# Tuning an antibody against a Rhizobium prophage protein

The target is the Mu-like prophage FluMu N-terminal domain-containing protein from Rhizobium.

Target sequence: MAKAPTSSTEKTRRVPKIVVSAPGGPRRRAGYGFGPAETSFTEEQLGEAGETLIEAWRADPLLKVDVRIDEESEQETGNNDSQ

Starting antibody Fv, numbered sequentially along each chain: VH: QVQLQQSGPRLVRPSQTLSLTCAISGDSIKASFIYWSWIRQSPSRGLEWLGRTSYKSSWRNKYAVSVESRITVNPDTSRNQFTLQLNSVTPEDTALYYCARTGLIMTPSSESEYWGQGTLVTVSS VL: QSALTQPASVSGSPGQSITISCTGTSSEFGGNRPLHWYQQHPDKAPKVLLYEANKRISGVSSRFSGSKSGNTASLTISGLQAEDQADYHCQSSSLTKSTVFGGGTKLTVL

Computed backbone of the complex, before any changes:
């Protein structure tokens, strides 16, 4: 879900991230270790293996996988905001 | 608010190519973690997933085995829309066609799917 | 086998419980593929009702519940109401493989 942009002189953009946690304690899956605190990944950080990784993490009942949309500032480059 | 608006012909002759367009508003077709899909529905086969496209550094398509030799899903970034092309149609391709925006995953924070209004396509001479 | 198997129709009276089954092969259910249930009222697009077999979409009544065991998933509607009359579809989803739907079940509330 998109958040309303903050009121500022800078433009903001929506940055979707995959967030993973292991609420029951330390858990390794598909080469990554997780704990109760959320670990976040951008699509760039996941890379080519992203769908395979996400599918493996969601198959583990001890992992909680979600999508979070962050709003991040960016420098002005023109009049065009992303959709 | 994301909306999907479908357009295209409602009558196609056998052996021709069925082409439908899905125009997207409220989101970018290049949005991360999103699939842009085509699904059809007929009385004899129910809902049938046909395929999807997604953007991850480049466009990536996946198609149902039943139609993979005849189908192409084409994204159009400049118009923020995607098309279905289904070649060599027969009367068995008569169906109500939907486009849809689906999340890569469905979670408590990302439960929404968006479907177009549907286009009934009849394949008949 | 390209589609998941569902009964063509199910009926029940108001206040009763009914169950709709969805059966597939191990390839359609294996690897913990997410299984979703869609509700479709006449002349409308399907909408997700349950995801990952038993999780309700926000706003969906607790009268709707689901389970999955082996190669069969079940949707149960308790306290049946007239508004529940609709078509119900199961879907086996995948990020790396094809997504498939069941044949659909028409629920009639008598």
């Amino acid at each position: 879900m998109a958040k309303a942009p903050t009121s500022s002189t800078e433009k903001t953009r929506r940055v979707p991230k995959i967030v993973v946690s292991a609420p029951g304690g330390p858990r390794r899956r598909a080469g990554y270790g997780f704990g109760p605190a959320e670990t976040s990944f951008t699509e760039e950080q996941l890379g080519e293996a992203g769908e395979t990784l996400i599918e493996a993490w969601r198959a583990d009942p001890l992992l909680k996988v979600d999508v979070r949309i962050d709003e991040e500032s960016e420098q002005e480059t023109g009049n065009n905001d992303s959709q | 608010q994301v909306q999907l608006q479908q357009s295209g012909p409602r009558l196609v002759r056998p052996s021709q190519t069925l082409s439908l367009t899905c125009a997207i508003s409220g989101d970018s077709i290049k949005a991360s973690f999103i699939y842009w899909s085509w699904i059809r529905q007929s009385p004899s086969r129910g809902l049938e997933w046909l395929g999807r496209t997604s953007y991850k550094s480049s466009w990536r398509n996946k198609y149902a085995v039943s139609v993979e030799s005849r189908i192409t899903v084409n994204p159009d970034t400049s118009r923020n829309q995607f098309t279905l092309q289904l070649n060599s149609v027969t009367p068995e391709d008569t169906a109500l066609y939907y486009c849809a925006r689906t999340g890569l995953i469905m979670t408590p924070s990302s439960e929404s799917e968006y479907w177009g209004q549907g286009t009934l396509v009849t394949v008949s001479s | 086998q390209s589609a998941l198997t569902q009964p063509a129709s199910v009926s029940g009276s108001p206040g009763q419980s009914i169950t709709i089954s969805c059966t597939g092969t191990s390839s359609e259910f294996g690897g913990n593929r997410p299984l979703h249930w869609y509700q479709q009222h006449p002349d409308k697009a399907p909408k997700v009702l349950l995801y990952e077999a038993n999780k309700r979409i926000s706003g969906v009544s607790s009268r709707f519940s689901g389970s999955k065991s082996g190669n069969t998933a079940s949707l149960t509607i308790s306290g049946l109401q007239a508004e529940d009359q609709a078509d119900y579809h199961c879907q086996s989803s995948s990020l790396t493989k094809s997504t498939v739907f069941g044949g659909g079940t028409k629920l009639t509330v008598l």

All structures here are predicted, and the binding outcomes are computed from them rather than measured.

## The loops around target Glu55 and Arg58

The first candidate combines light G31D+P34S, and predicted binding is stronger. Light Pro34 has no steady target contact, whereas Ser34 offers a hydroxyl that hydrogen bonds to target Arg58. Light position 31 only grazes target Ala59, as either glycine or aspartate. Nearby, light Leu95 gains contact with target Arg58, and light Asn32 with target Glu55. The new hydrogen bond is a plausible cause, although the pairing leaves the credit open. Both mutations are carried forward.

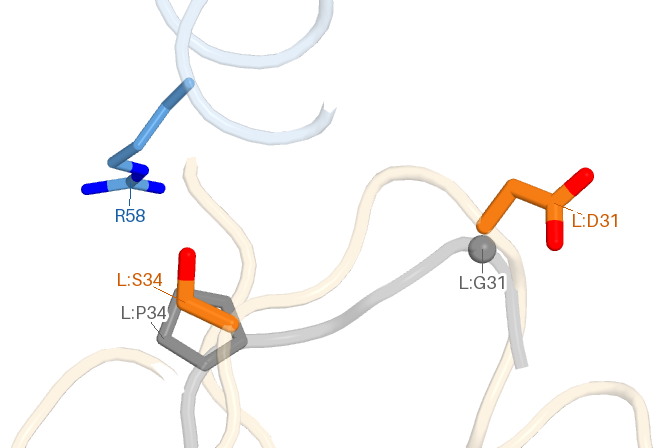
Light G31D+P34S beside target Arg58, with old side chains in gray, new ones in orange and target residues in blue. Here and below, any dashes link polar atoms that lie close in one sampled model; the text follows the consensus of the predictions, so the two can differ.

Heavy M106D, made on this new best design so far, is predicted to weaken binding. Heavy Met106 in CDR-H3 brushes target Arg58, but the aspartate finds no steady partner, and light Leu95 loses its contact with that arginine. An opposite charge nearby does not guarantee a salt bridge. Methionine stays.

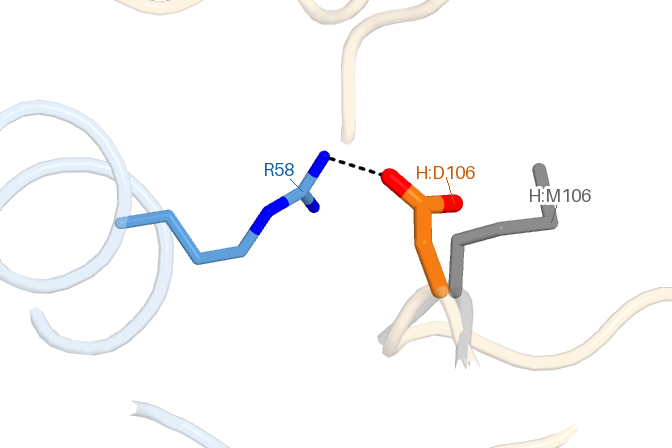
Heavy M106D with target Arg58.

With light L95D+T96Y, predicted affinity falls sharply. In the best design so far, light Leu95 lies against target Glu51, Ile54, Glu55 and Arg58, while light Thr96 touches Glu51 and hydrogen bonds to Glu55. The mutant has no reliable modelled placement. Aspartate may be repelled by this acidic helix, and tyrosine may fit it poorly. Neither is kept.

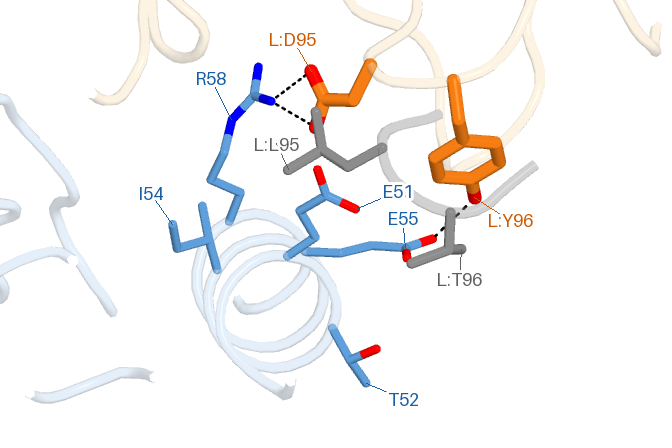
Light L95D+T96Y with target Glu51, Thr52, Ile54, Glu55 and Arg58.

## The target's strands and the neighboring helices

Heavy F33M leaves predicted binding about the same. Heavy Phe33 in CDR-H1 covers target Pro16, Lys17, Ile18, Glu43 and Leu46. Methionine reaches all of these except Leu46 and adds a backbone hydrogen bond to Glu43. A flexible hydrophobic side chain can apparently stand in for the ring, but without a gain, phenylalanine remains.

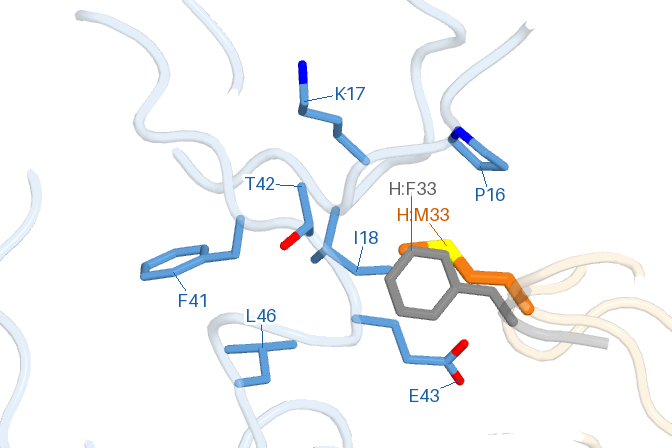
Heavy F33M among target residues including Pro16, Lys17, Ile18, Glu43 and Leu46.

For heavy I105V + light N32G, predicted affinity is essentially unchanged. Heavy Ile105 rests on target Ile54, Arg58 and the strand from Val65 to Val67. The shorter valine keeps the strand and trades Ile54 and Arg58 for Ile18. Light Gly32 only skims target Glu55, where asparagine sits more closely. The smaller pair seems tolerated, but is not adopted.

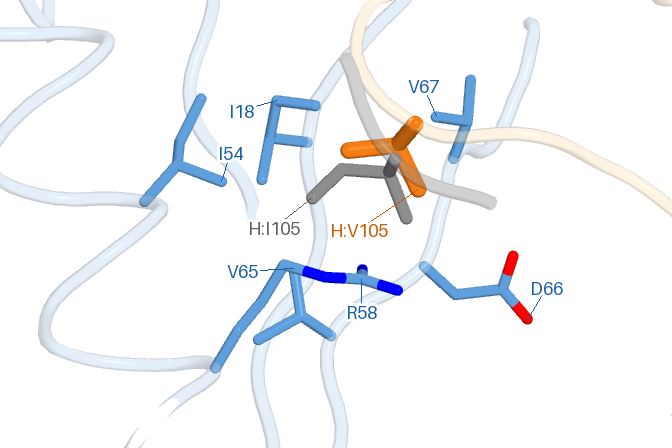
Heavy I105V with target Ile18, Ile54, Arg58, Val65, Asp66 and Val67.

Heavy F33Y+R52G is expected to hurt badly. One mutation adds a hydroxyl to a ring in a partly hydrophobic patch, and the other removes the salt bridge from heavy Arg52 to target Glu51. Either could be costly, but the resulting complex is too uncertain to show what replaces the old contacts. The candidate is dropped.

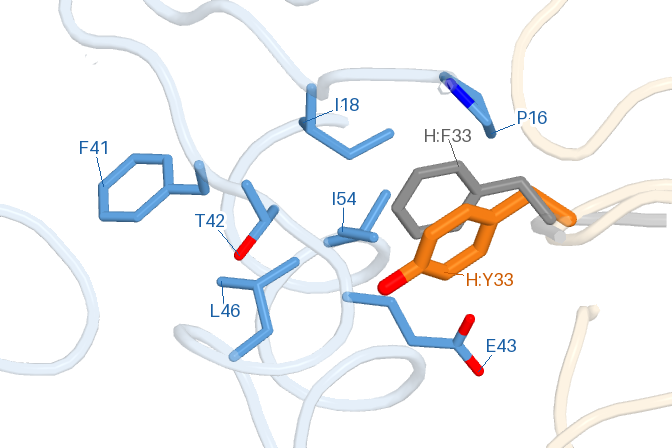
Heavy F33Y with target residues including Pro16, Ile18, Glu43, Leu46 and Ile54.

Next comes heavy F33N+K56S, for which predicted binding is far weaker. Asparagine lacks the broad nonpolar face of heavy Phe33. Serine lacks the reach of heavy Lys56, which touches target Glu43 and hydrogen bonds to the backbone of target Gly47. No dependable binding arrangement emerges, so these explanations are inferences from the old contacts. Both original residues stay.

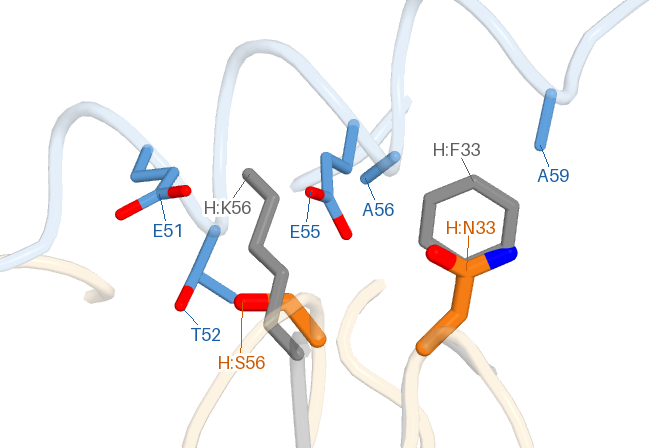
Heavy F33N+K56S, with the old binder laid onto the new pose, near target Glu51, Thr52, Glu55, Ala56 and Ala59.

Predicted affinity falls with light N32R. Light Asn32 sits against target Glu55, but arginine makes no lasting contact despite its complementary charge. The neighboring light Arg33 now engages target Arg58, while light Ser34, light Leu95 and heavy Leu104 lose their interactions with it. That rearrangement appears to cost more than it returns, and asparagine is retained.

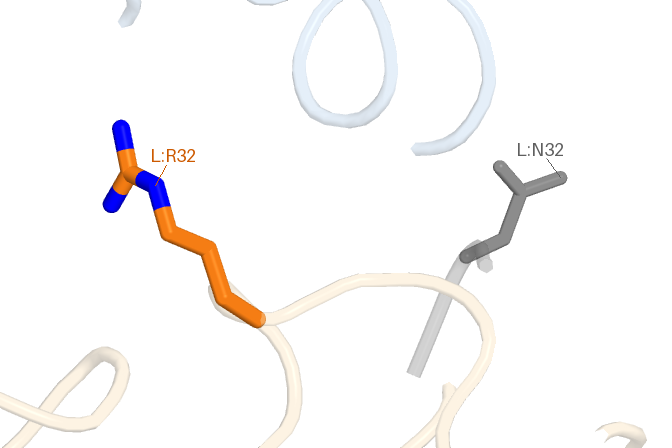
Light N32R, with the old binder laid onto the new pose and no target residue close enough to draw.

Heavy R60Y + light L95D is predicted to weaken binding greatly. Tyrosine removes the charge that pairs heavy Arg60 with target Glu48, and aspartate again replaces light Leu95 beside target Glu51 and Glu55. Both changes make the antibody more negative opposite an acidic surface, which may be why it cannot be placed with confidence. The pair is discarded.

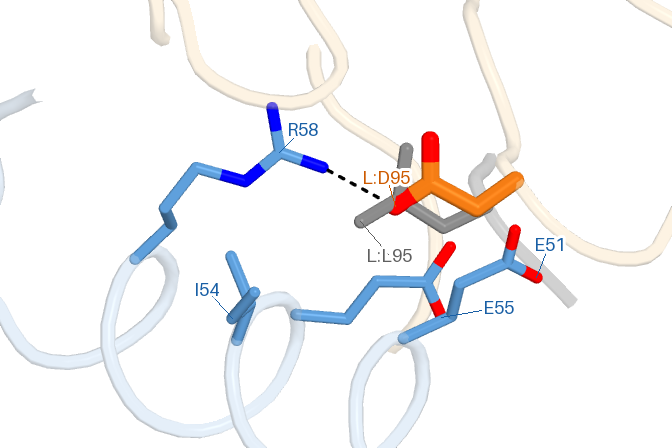
Light L95D with target Glu51, Ile54, Glu55 and Arg58.

## CDR-H2 and CDR-L3 along the acidic helix

With heavy S54Y alone, predicted affinity rises. Heavy Ser54 scarcely reaches target Glu51, whereas tyrosine both lies against it and hydrogen bonds to it. The glutamate changes other partners too, gaining a salt bridge to heavy Lys56 and losing its bonds to heavy Tyr35 and Arg52. The longer side chain probably fills a gap while still offering a polar group to the carboxylate. Heavy Tyr54 joins the best design so far.

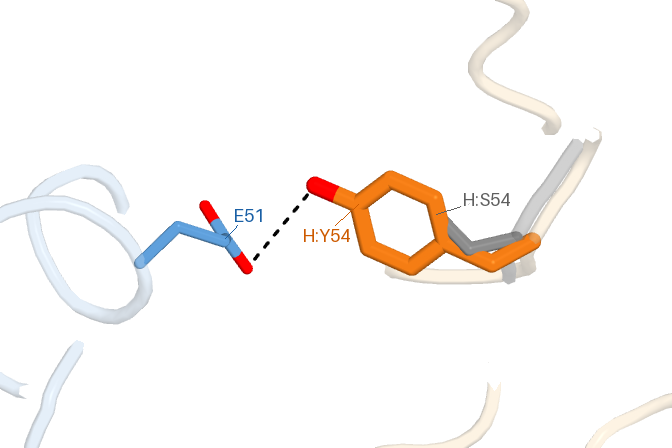
Heavy S54Y with target Glu51.

Light T96Y, now tried by itself, makes predicted binding much weaker. Light Thr96 touches target Glu51, and tyrosine touches both Glu51 and Glu55. Elsewhere, however, heavy Lys56 loses its salt bridge to target Glu51, heavy Leu104 its backbone hydrogen bond to target Arg58, and heavy Phe33 its contact with target Ile54. The bulky ring may shift the whole antibody, so threonine stays. This mutation could also account for much of the earlier loss with light L95D+T96Y.

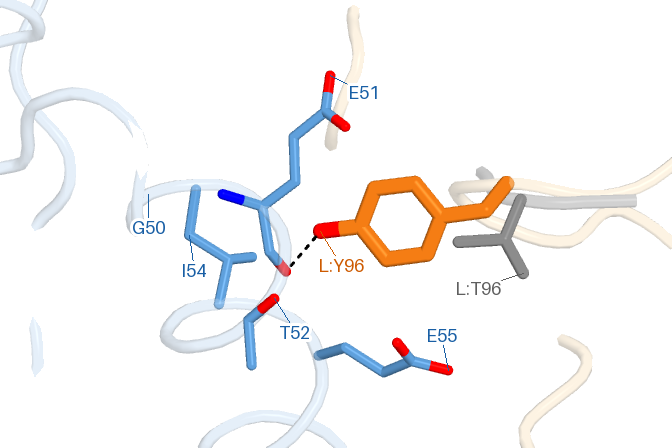
Light T96Y, with the old binder laid onto the new pose, near target Gly50, Glu51, Thr52, Ile54 and Glu55.

The candidate heavy Y54N + light L95R brings a steep fall in predicted affinity. Light Arg95 forms a salt bridge with target Glu55 but gives up the leucine's contacts with Glu51, Ile54 and Arg58. Heavy Asn54 hardly reaches target Glu51. A new charge pair seems a poor exchange for close packing at both sites, though each mutation's share is unknown. Neither is carried forward.

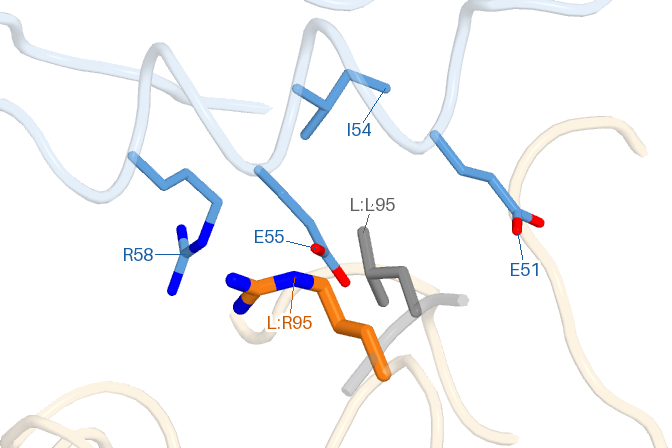
Light L95R with target Glu51, Ile54, Glu55 and Arg58.

Light S94N is expected to hurt severely. Serine and asparagine both make only glancing contact with target Glu55 in this comparison, so the local contacts do not explain the size of the loss. Farther away, heavy Phe33, Lys56 and Leu104 lose the same interactions as with light T96Y, hinting that added bulk in CDR-L3 disturbs how the heavy chain sits. Serine is kept.

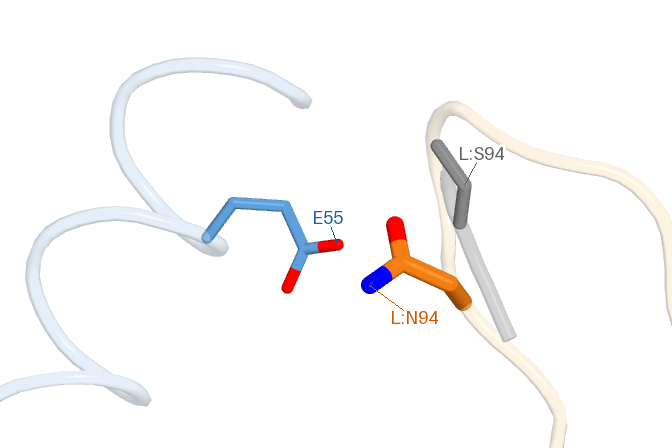
Light S94N with target Glu55.

## From target Glu43 and Glu51 to Arg58

Heavy L104F is predicted to strengthen binding. Heavy Leu104 contributes a backbone hydrogen bond to target Arg58. Phenylalanine preserves it and also settles against target Glu51. Light Leu95 loses contact with that glutamate, and light Glu52 with target Arg58, but the ring's added coverage apparently outweighs these losses. This candidate becomes the best design so far.

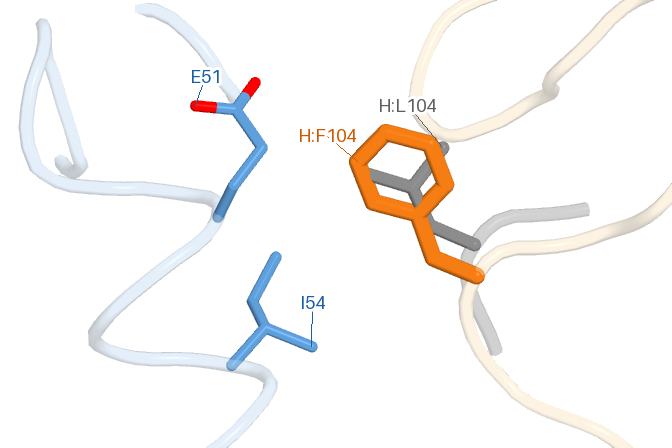
Heavy L104F with target Glu51 and Ile54.

At the same position, heavy F104K lowers predicted affinity. Lysine retains the backbone hydrogen bond and the contact with target Glu51, and adds salt bridges to target Glu43 and Glu51, while heavy Ser32 loses its hydrogen bond to Glu43. These contacts do not readily explain the decline. One possibility is that stripping water from the charged group costs more than the salt bridges repay. Phenylalanine stays.

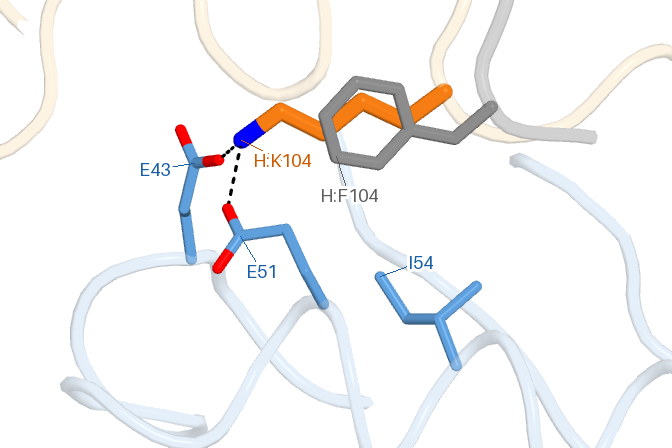
Heavy F104K with target Glu43, Glu51 and Ile54.

After heavy Y54R, predicted binding holds roughly steady. Arginine replaces the tyrosine's hydrogen bond and packing at target Glu51 with salt bridges to target Glu43 and Glu51, while heavy Ile105 loses contact with target Ile54. Both side chains are long and can donate hydrogen bonds, which suggests that reaching the glutamate matters more here than charge. Tyrosine is retained.

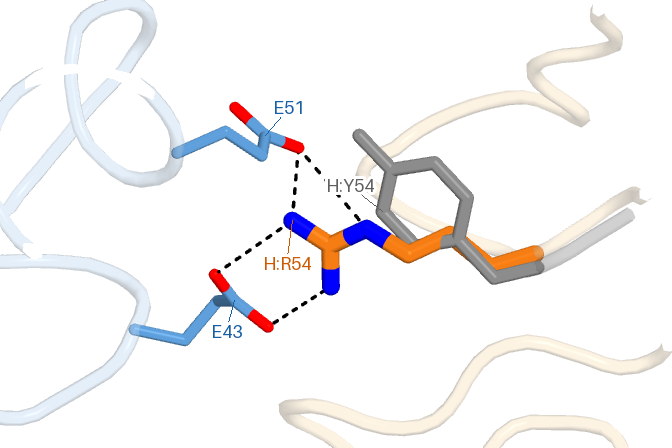
Heavy Y54R with target Glu43 and Glu51.

Heavy F104L + light S34Y gives far weaker predicted binding. The restored heavy Leu104 only brushes target Glu51 and Arg58, and light Tyr34 leans on Arg58 without the serine's hydrogen bond. Heavy Ile105 also loses target Val65 and Asp66. Undoing an earlier gain probably contributes, and the tyrosine may add crowding. Both mutations are set aside.

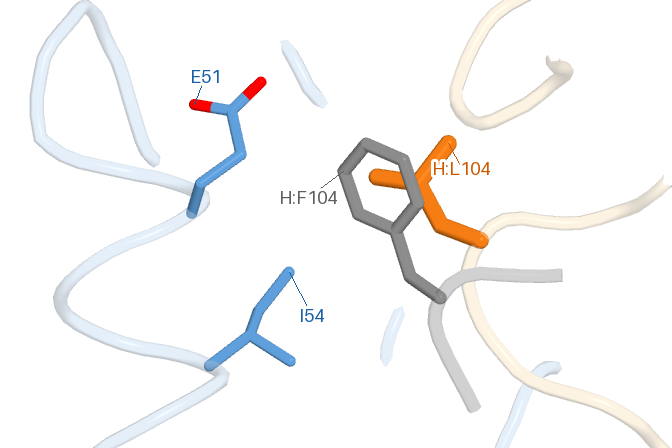
Heavy F104L with target Glu51 and Ile54.

With light S34R, predicted affinity falls. Light Ser34 hydrogen bonds to target Arg58 without bringing a charge. Arginine touches that residue and bonds to its backbone, but places like charges close together, and heavy Ile105 loses target Ile54 and Val65. Repulsion and bulk are both plausible causes, and serine remains.

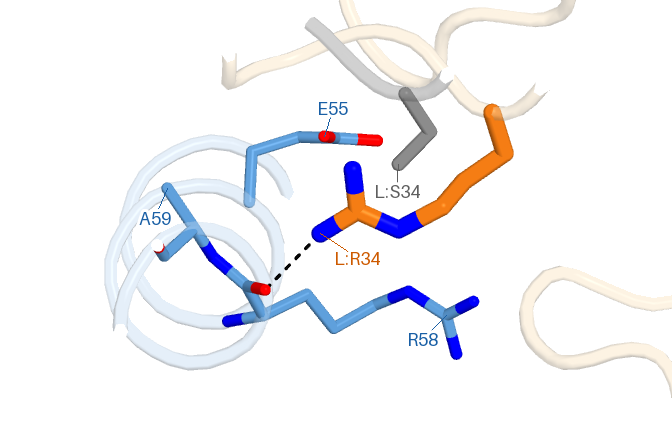
Light S34R with target Glu55, Arg58 and Ala59.

## The interface as a whole

The best design overall carries heavy S54Y+L104F and light G31D+P34S, and its predicted binding is far stronger than that of the starting antibody. Its interface is modelled with confidence.

Final sequence: VH: QVQLQQSGPRLVRPSQTLSLTCAISGDSIKASFIYWSWIRQSPSRGLEWLGRTYYKSSWRNKYAVSVESRITVNPDTSRNQFTLQLNSVTPEDTALYYCARTGFIMTPSSESEYWGQGTLVTVSS VL: QSALTQPASVSGSPGQSITISCTGTSSEFGDNRSLHWYQQHPDKAPKVLLYEANKRISGVSSRFSGSKSGNTASLTISGLQAEDQADYHCQSSSLTKSTVFGGGTKLTVL

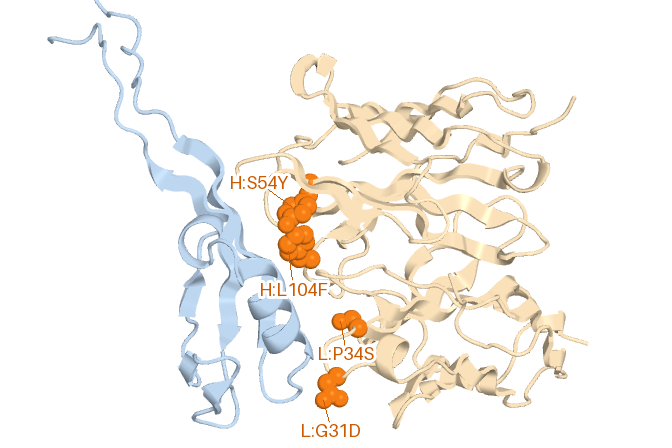
The whole final complex, with the target in pale blue, the antibody in pale orange and side chains that differ from the start as orange spheres.

The predictions favor hydrophobic side chains at heavy 33, over target Pro16, Ile18 and Leu46, and at heavy 105, along the target strand from Val65 to Val67. Phenylalanine and methionine serve about equally at the first. Isoleucine suits the second, with valine tolerated alongside light N32G. Light Leu95 extends this packing over target Ile54, Glu55 and Arg58.

Around target Glu51, they favor a long hydrogen bond donor at heavy 54, either tyrosine or arginine, and phenylalanine over leucine or lysine at heavy 104. Heavy Lys56 and Arg60 supply positive charge for target Glu51 and Glu48, respectively. Small polar residues complete the modelled interface: heavy Ser32 at target Glu43, light Ser34 at target Arg58, and light Asn32, Ser94 and Thr96 around target Glu55.

The predictions disfavor the larger residues tried at light 94 and 96, arginine at light 32 or 34, and aspartate at heavy 106. Charged replacements for light Leu95 also fare poorly, though they appear only in pairs. Acidic as this site is, adding positive charge does not by itself raise predicted affinity. The favored changes add close packing or a hydrogen bond while leaving most of the surrounding interface in place.